Biochemist: The target is the rubrerythrin diiron-binding domain-containing protein from Eubacteriales: MPKLTQKDILNNILKRAFDQEVQQKAKYAFLAGTVKDKRLIKIFKVFEHTAQSHIAELQQEMYNLDIK

The starting nanobody is: EVQLVESGGRLVRTGGSLRLSCAASGRTFGIIAMGWFRQAPGKEREVVAAISWISGGPWHADFVKGRFTISRDNAKNTVYLQMNSLKPEDTAVYYCAAVLDNDGTGGPHGYWGQGTQVTVSS

The predicted pose of the binder on its target:
Amino acid sequence: MPKLTQKDILNNILKRAFDQEVQQKAKYAFLAGTVKDKRLIKIFKVFEHTAQSHIAELQQEMYNLDIK
Amino acid sequence: EVQLVESGGRLVRTGGSLRLSCAASGRTFGIIAMGWFRQAPGKEREVVAAISWISGGPWHADFVKGRFTISRDNAKNTVYLQMNSLKPEDTAVYYCAAVLDNDGTGGPHGYWGQGTQVTVSS
Repeated sequence: MPKLTQKDILNNILKRAFDQEVQQKAKYAFLAGTVKDKRLIKIFKVFEHTAQSHIAELQQEMYNLDIK
Repeated sequence: EVQLVESGGRLVRTGGSLRLSCAASGRTFGIIAMGWFRQAPGKEREVVAAISWISGGPWHADFVKGRFTISRDNAKNTVYLQMNSLKPEDTAVYYCAAVLDNDGTGGPHGYWGQGTQVTVSS
């Protein structure tokens, strides 16, 4: 019977982290375009960009580990 | 110049279900997100759910998790809000909004629908 590999463990962790970042990106993209306060717009744009950067890093690592 | 048309709001009983729709038309090419706000009489407007038009990734506010589901149909430029297990506290005008990326000239810009009334009776 095959044992869990480090790849299998990382698969679960990385997929969960990826899903969380995708949700945060959607939230902040929507808020940045719908709030009126210019300071909040700037903050939410930064938060969205940060989430997108995390998504990109996670996607690359998942690709490198042959995780879908 | 994006137009948003909401539909589906009506009176339902506690525990009931309802699906809201919002169709975007006009210059829709740059839509990056769509979502829903609601506003009950005498209360502040609050964000309910949002969905990325790029990835399709949804987000839901904590007070609706497990009960409401946002989804989309890209071909129709339409966002949906499936509302289940409705409570009297969900009574509000529900507003659709779309966020467009205006080619970096000022950041994202939001367009709003006229709202659709949802009333949940006991």

Structural biologist: Every structure and binding outcome here is predicted, not measured.

Biochemist: Numbering sequentially along each chain, the first nanobody variant has P58A in CDR2 and V99W in CDR3. Is that a gain or a loss for binding, in your view?

Structural biologist: The start has no reliable pose, so its contacts are unknown. Seemingly a loss in predicted binding. The variant cannot be placed either, and the start remains our baseline.

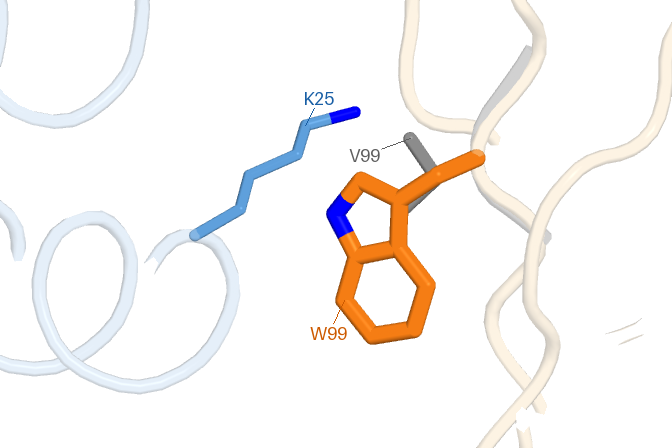
V99W is shown with target K25, with the old side chain gray, the new one orange and target residues blue. In every panel, a dashed line is a polar contact in that particular model; the text follows the consensus of the predictions, so the two can differ.

Biochemist: Good or bad for binding: G35Y, in CDR1?

Structural biologist: Bad, by prediction. Tyrosine adds a large ring, but without a dependable pose I cannot say what it meets.

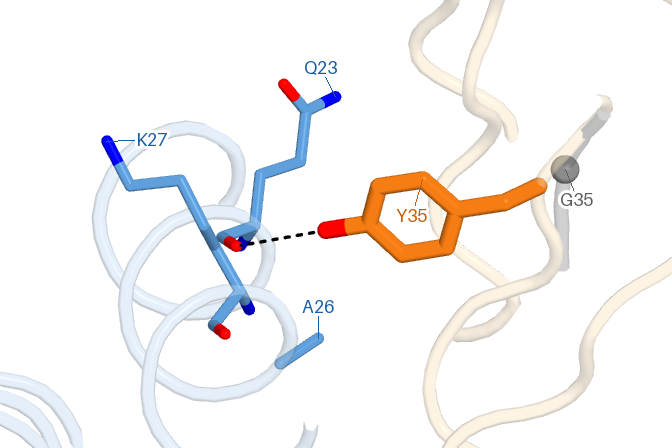
G35Y is shown with target Q23, A26 and K27.

Biochemist: Rate A50F in CDR2 with A97M in CDR3: helps, hurts, or neutral?

Structural biologist: It is predicted to hurt. Both side chains grow, but the docking stays uncertain and neither can be singled out.

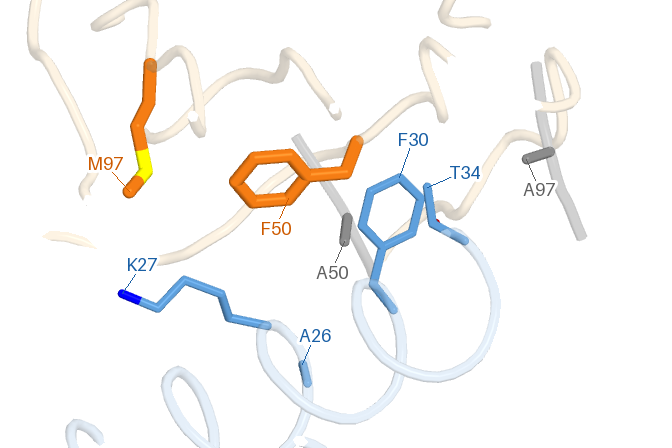
A50F and A97M appear with target A26, K27, F30 and T34.

Biochemist: Will the target be bound less tightly after A50L alone?

Structural biologist: Yes, less tightly, as modelled. There are still no trustworthy contacts to explain why.

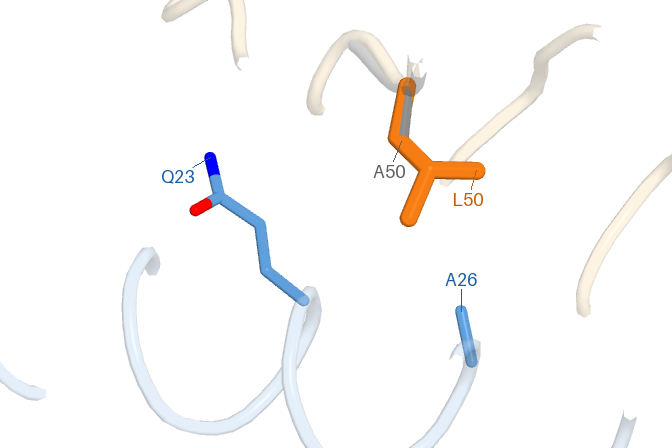
A50L appears with target Q23 and A26.

Biochemist: Rank P108L, in CDR3, against the baseline: which binds more strongly?

Structural biologist: The baseline is expected to. The leucine variant also lacks a settled pose, so the cause is unclear.

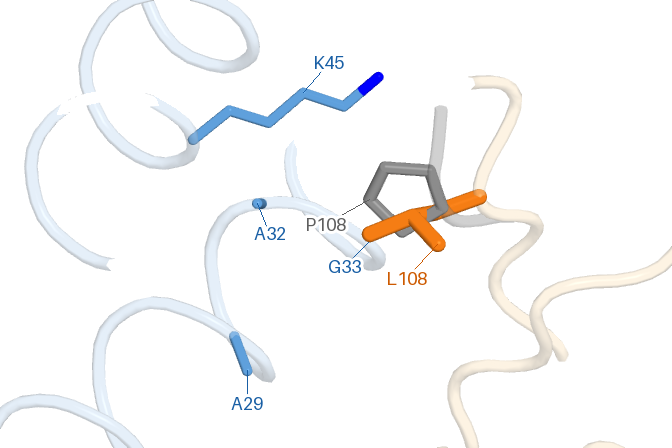
P108L is drawn with target A29, A32, G33 and K45.

Biochemist: Would you call S52M, in CDR2, a gain or a loss?

Structural biologist: A large predicted gain, and it becomes the baseline. The nanobody now docks convincingly, with M52 against target K25, A26 and A29. Methionine probably covers the two helical alanines and the lysine's hydrocarbon stem as a short, polar serine cannot.

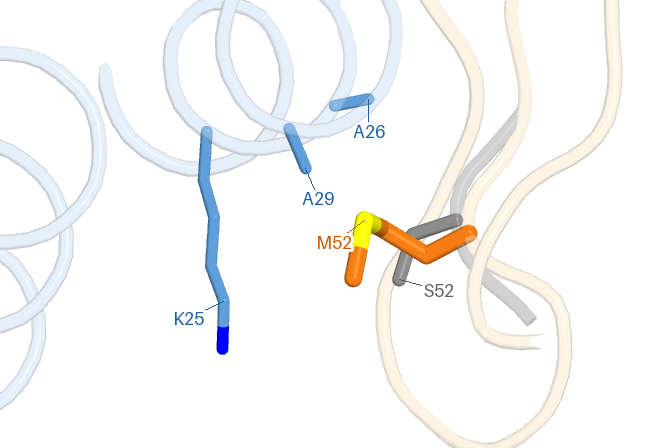
S52M is drawn with target K25, A26 and A29.

Biochemist: Good or bad: G35Y with M52D? Binder G35 grazes target F30, while M52 covers that helical patch.

Structural biologist: Very bad, in the prediction, and the reliable pose is gone. Aspartate may be costly to bury on a nonpolar patch, and tyrosine may crowd target F30. Either could be responsible.

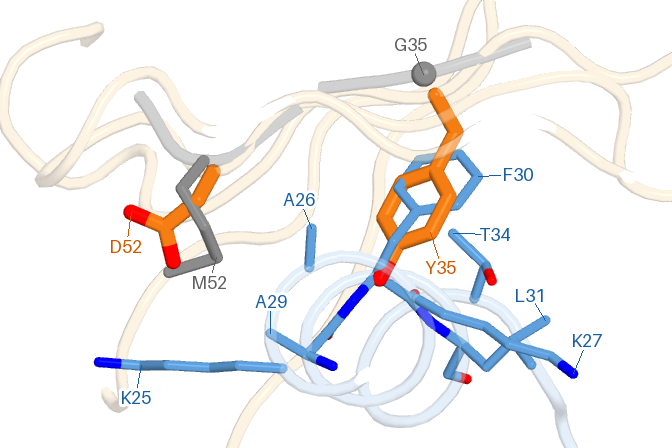
M52D and G35Y appear with target K25, A26, K27, A29, F30, L31 and T34.

Biochemist: G57 in CDR2 brushes target V22 and A26. Does G57A help, hurt, or neither?

Structural biologist: It is computed to be about neutral, so glycine stays. Alanine makes the same faint contacts, while binder M52 loses its packing against target K25. The extra methyl seems to add little.

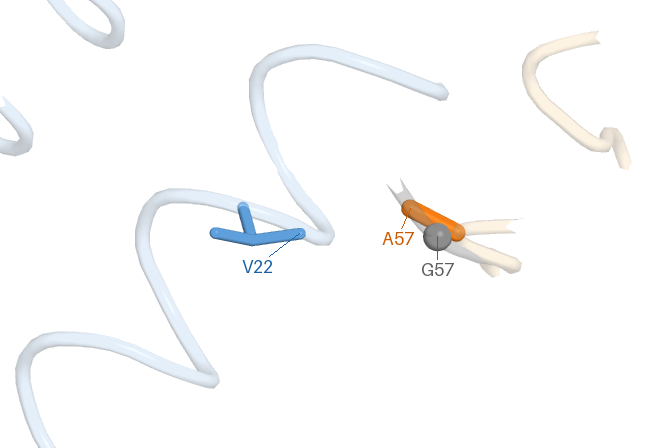
G57A is shown with target V22.

Biochemist: Binder V99 rests against target F30 and G33. Will binding be looser after V99L?

Structural biologist: Yes, much looser by prediction, with no clear docking. Leucine is also hydrophobic, so shape is the likely problem: the space may suit only valine's shorter reach.

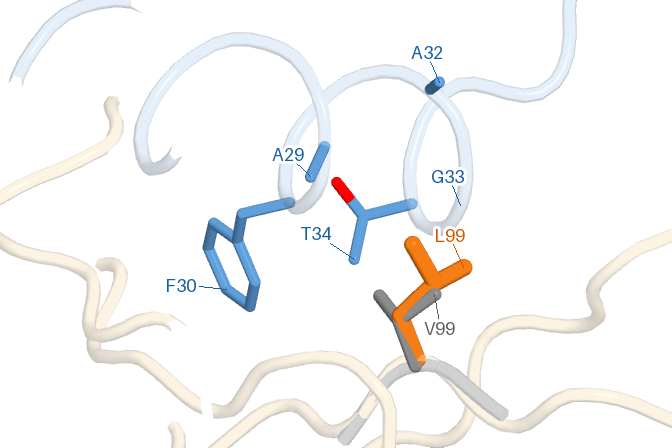
V99L is shown with target A29, F30, A32, G33 and T34.

Biochemist: In CDR3, G106 has no consistent partner and P108 lies against target A32, G33 and K45. Which binds more strongly, G106Q with P108G or the baseline?

Structural biologist: Neither; their predictions look equivalent, and the baseline stands. Q106 skims target I41 and K45, while G108 keeps only a light touch on target G33. Either proline's packing contributes little or glutamine compensates.

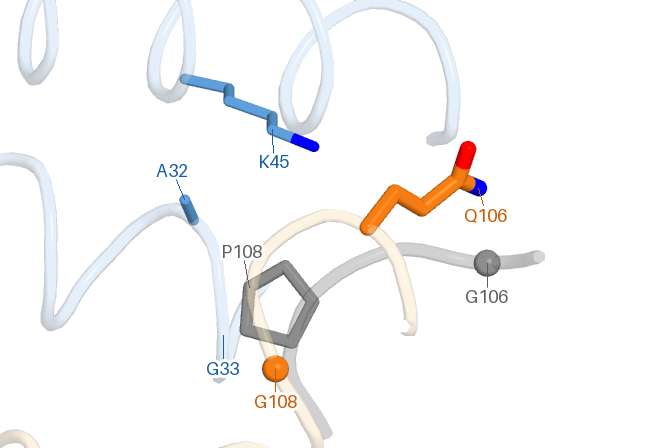
P108G and G106Q appear with target A32, G33 and K45.

Biochemist: G110 in CDR3 makes a backbone-to-backbone hydrogen bond with target G33. Is G110K a gain or a loss?

Structural biologist: A large predicted loss, leaving no credible pose. Glycine probably lets the two backbones approach closely, and lysine may obstruct that approach or reshape the loop.

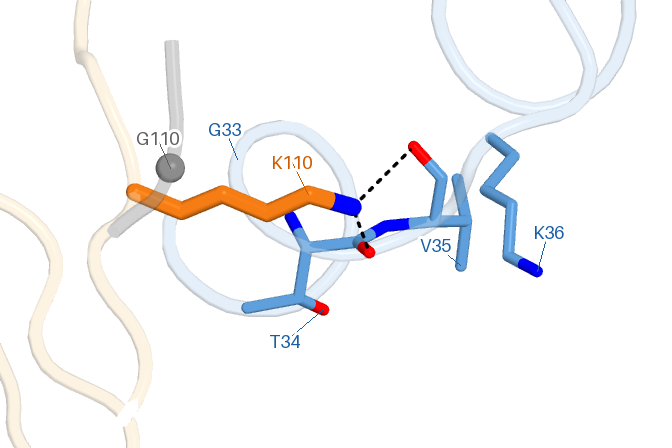
G110K is drawn with target G33, T34, V35 and K36.

Biochemist: Good or bad for binding: P108Y, replacing the proline against target A32, G33 and K45?

Structural biologist: Good, as modelled, and it joins the baseline. Y108 keeps those partners and adds packing and a hydrogen bond with target E48. The ring likely preserves coverage while carrying a hydroxyl to the carboxylate. Leucine has no such group, though that variant also lacks M52.

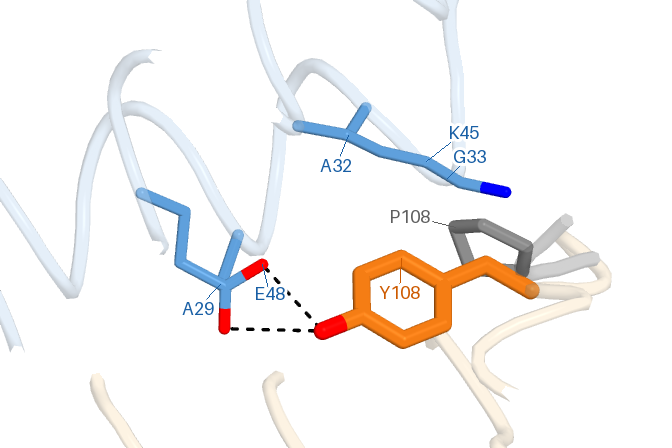
P108Y is drawn with target A29, A32, G33, K45 and E48.

Biochemist: Binder A50 and A97 both sit against target F30. How do you rate A50V with A97I?

Structural biologist: It is predicted to hurt badly, and the docking becomes unreliable. The alanines probably leave room for the target's phenyl ring that branched side chains would fill, though I cannot divide the blame.

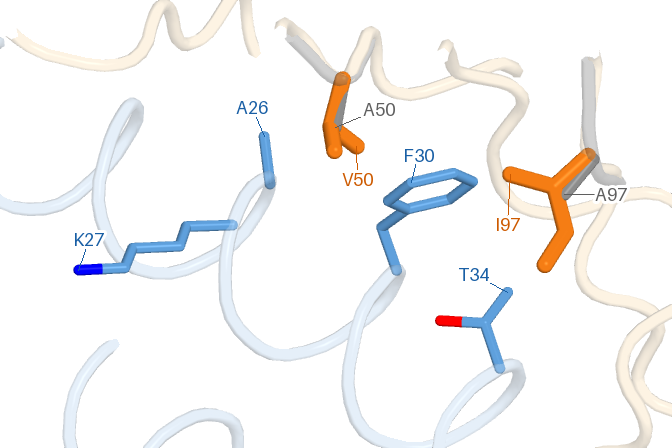
A50V and A97I appear with target A26, K27, F30 and T34.

Biochemist: I32 in CDR1 has no lasting contact, and binder P58 just reaches target Q23 and A26. Will the target be held less tightly after I32K with P58A?

Structural biologist: No, more tightly, by prediction, and both mutations enter the baseline. K32 lightly contacts target A29 and E48, while A58 keeps proline's glancing contacts. Lysine may attract the glutamate, or alanine may relax the backbone, but such slight contacts do not settle which matters.

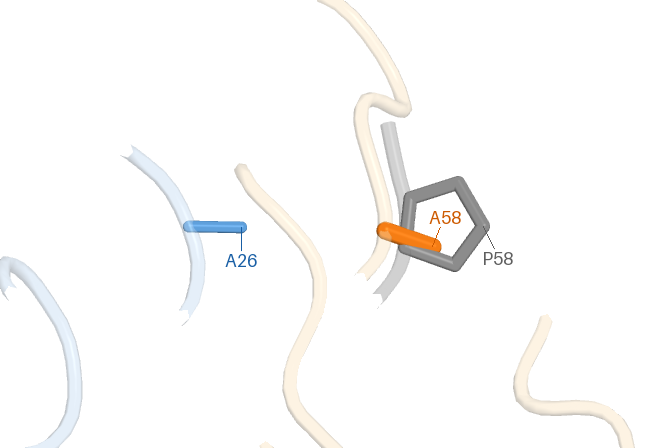
P58A is shown with target A26.

Biochemist: Binder M52 covers target K25, A26 and A29, and W59 in CDR2 leans on target Q23 and K27. How does M52W with W59Y rank against the baseline?

Structural biologist: The baseline is predicted to bind more strongly. W52 keeps all three partners, but Y59 retains only target K27. Binder Y108 also gains packing with target A29 and loses it with E48. The smaller ring at 59 may cover too little, although the mutations are not separated.

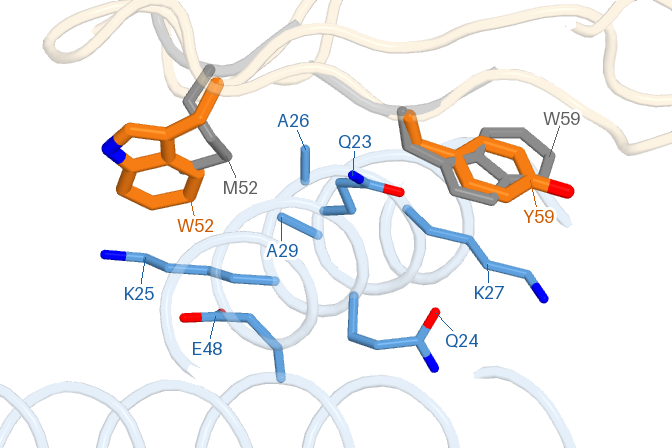
M52W and W59Y appear with target Q23, Q24, K25, A26, K27, A29 and E48.

Biochemist: On that same patch, is M52Y alone a gain or a loss?

Structural biologist: Seemingly a wash in the prediction, so methionine stays. Y52 meets the same three residues, and binder K32 and A33 now pack against target A29 without evident benefit. The patch appears to accept more than one sizeable, largely nonpolar side chain.

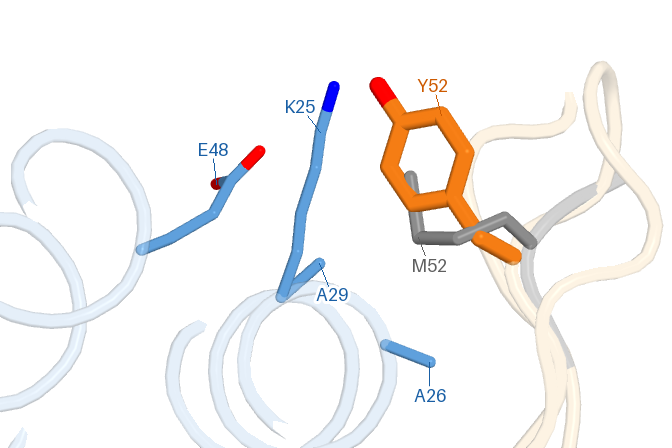
M52Y is shown with target K25, A26, A29 and E48.

Biochemist: Binder Y108 spans target A32, G33, K45 and E48, and its neighbour H109 grazes target G33. Good or bad: Y108W with H109G?

Structural biologist: Bad for predicted binding. W108 lies against target K38 instead, without the E48 hydrogen bond, and G109 only skims target G33, T34, V35 and K36. Losing tyrosine's contacts is a plausible cause, but glycine could also loosen the loop.

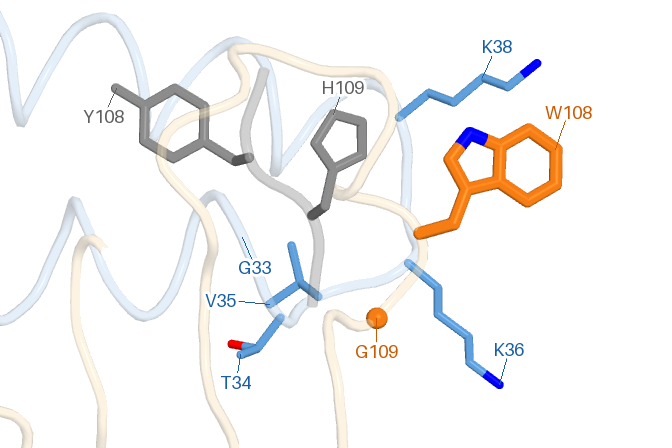
Y108W and H109G appear with target G33, T34, V35, K36 and K38.

Biochemist: Which design is best overall?

Structural biologist: The one carrying I32K, S52M, P58A and P108Y. It has a confidently modelled interface and is predicted to bind far better than the start: EVQLVESGGRLVRTGGSLRLSCAASGRTFGIKAMGWFRQAPGKEREVVAAIMWISGGAWHADFVKGRFTISRDNAKNTVYLQMNSLKPEDTAVYYCAAVLDNDGTGGYHGYWGQGTQVTVSS

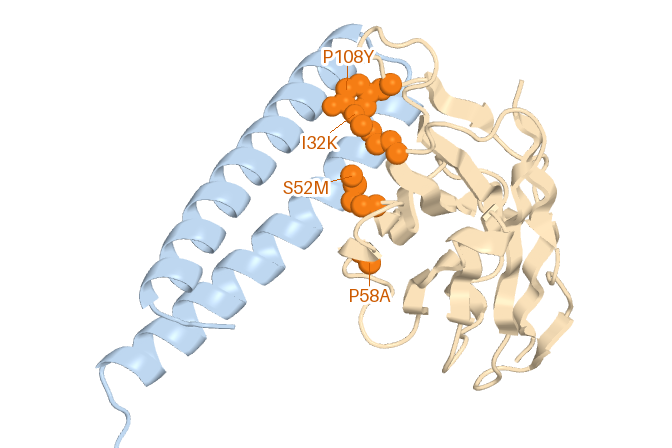
The whole complex shows the target in pale blue and the binder in pale orange, with side chains that differ from the start as orange spheres.

Biochemist: What does this target want from a binder?

Structural biologist: The predictions favor a close-fitting nonpolar pocket around target F30, formed by binder A33, A50, A97 and V99 with framework residues F37 and V47. The framework reaches further, with V47 against target L31, and F37 and W112 against target T34.

Along the same helix, they favor methionine or tyrosine at binder position 52 over target K25, A26 and A29, and keeping binder W59 on target Q23 and K27. In CDR3, they favor tyrosine at 108, hydrogen bonded to target E48, and glycine at 110, bonded through its backbone to target G33.

They argue against serine at binder position 52, lysine at 110 and even the modest step to leucine at 99. Extra bulk at 35, 50 and 97 and aspartate at 52 also look best avoided, though that evidence comes from paired mutations or uncertain poses. Around target F30, leaving room appears to matter more than adding hydrophobic surface.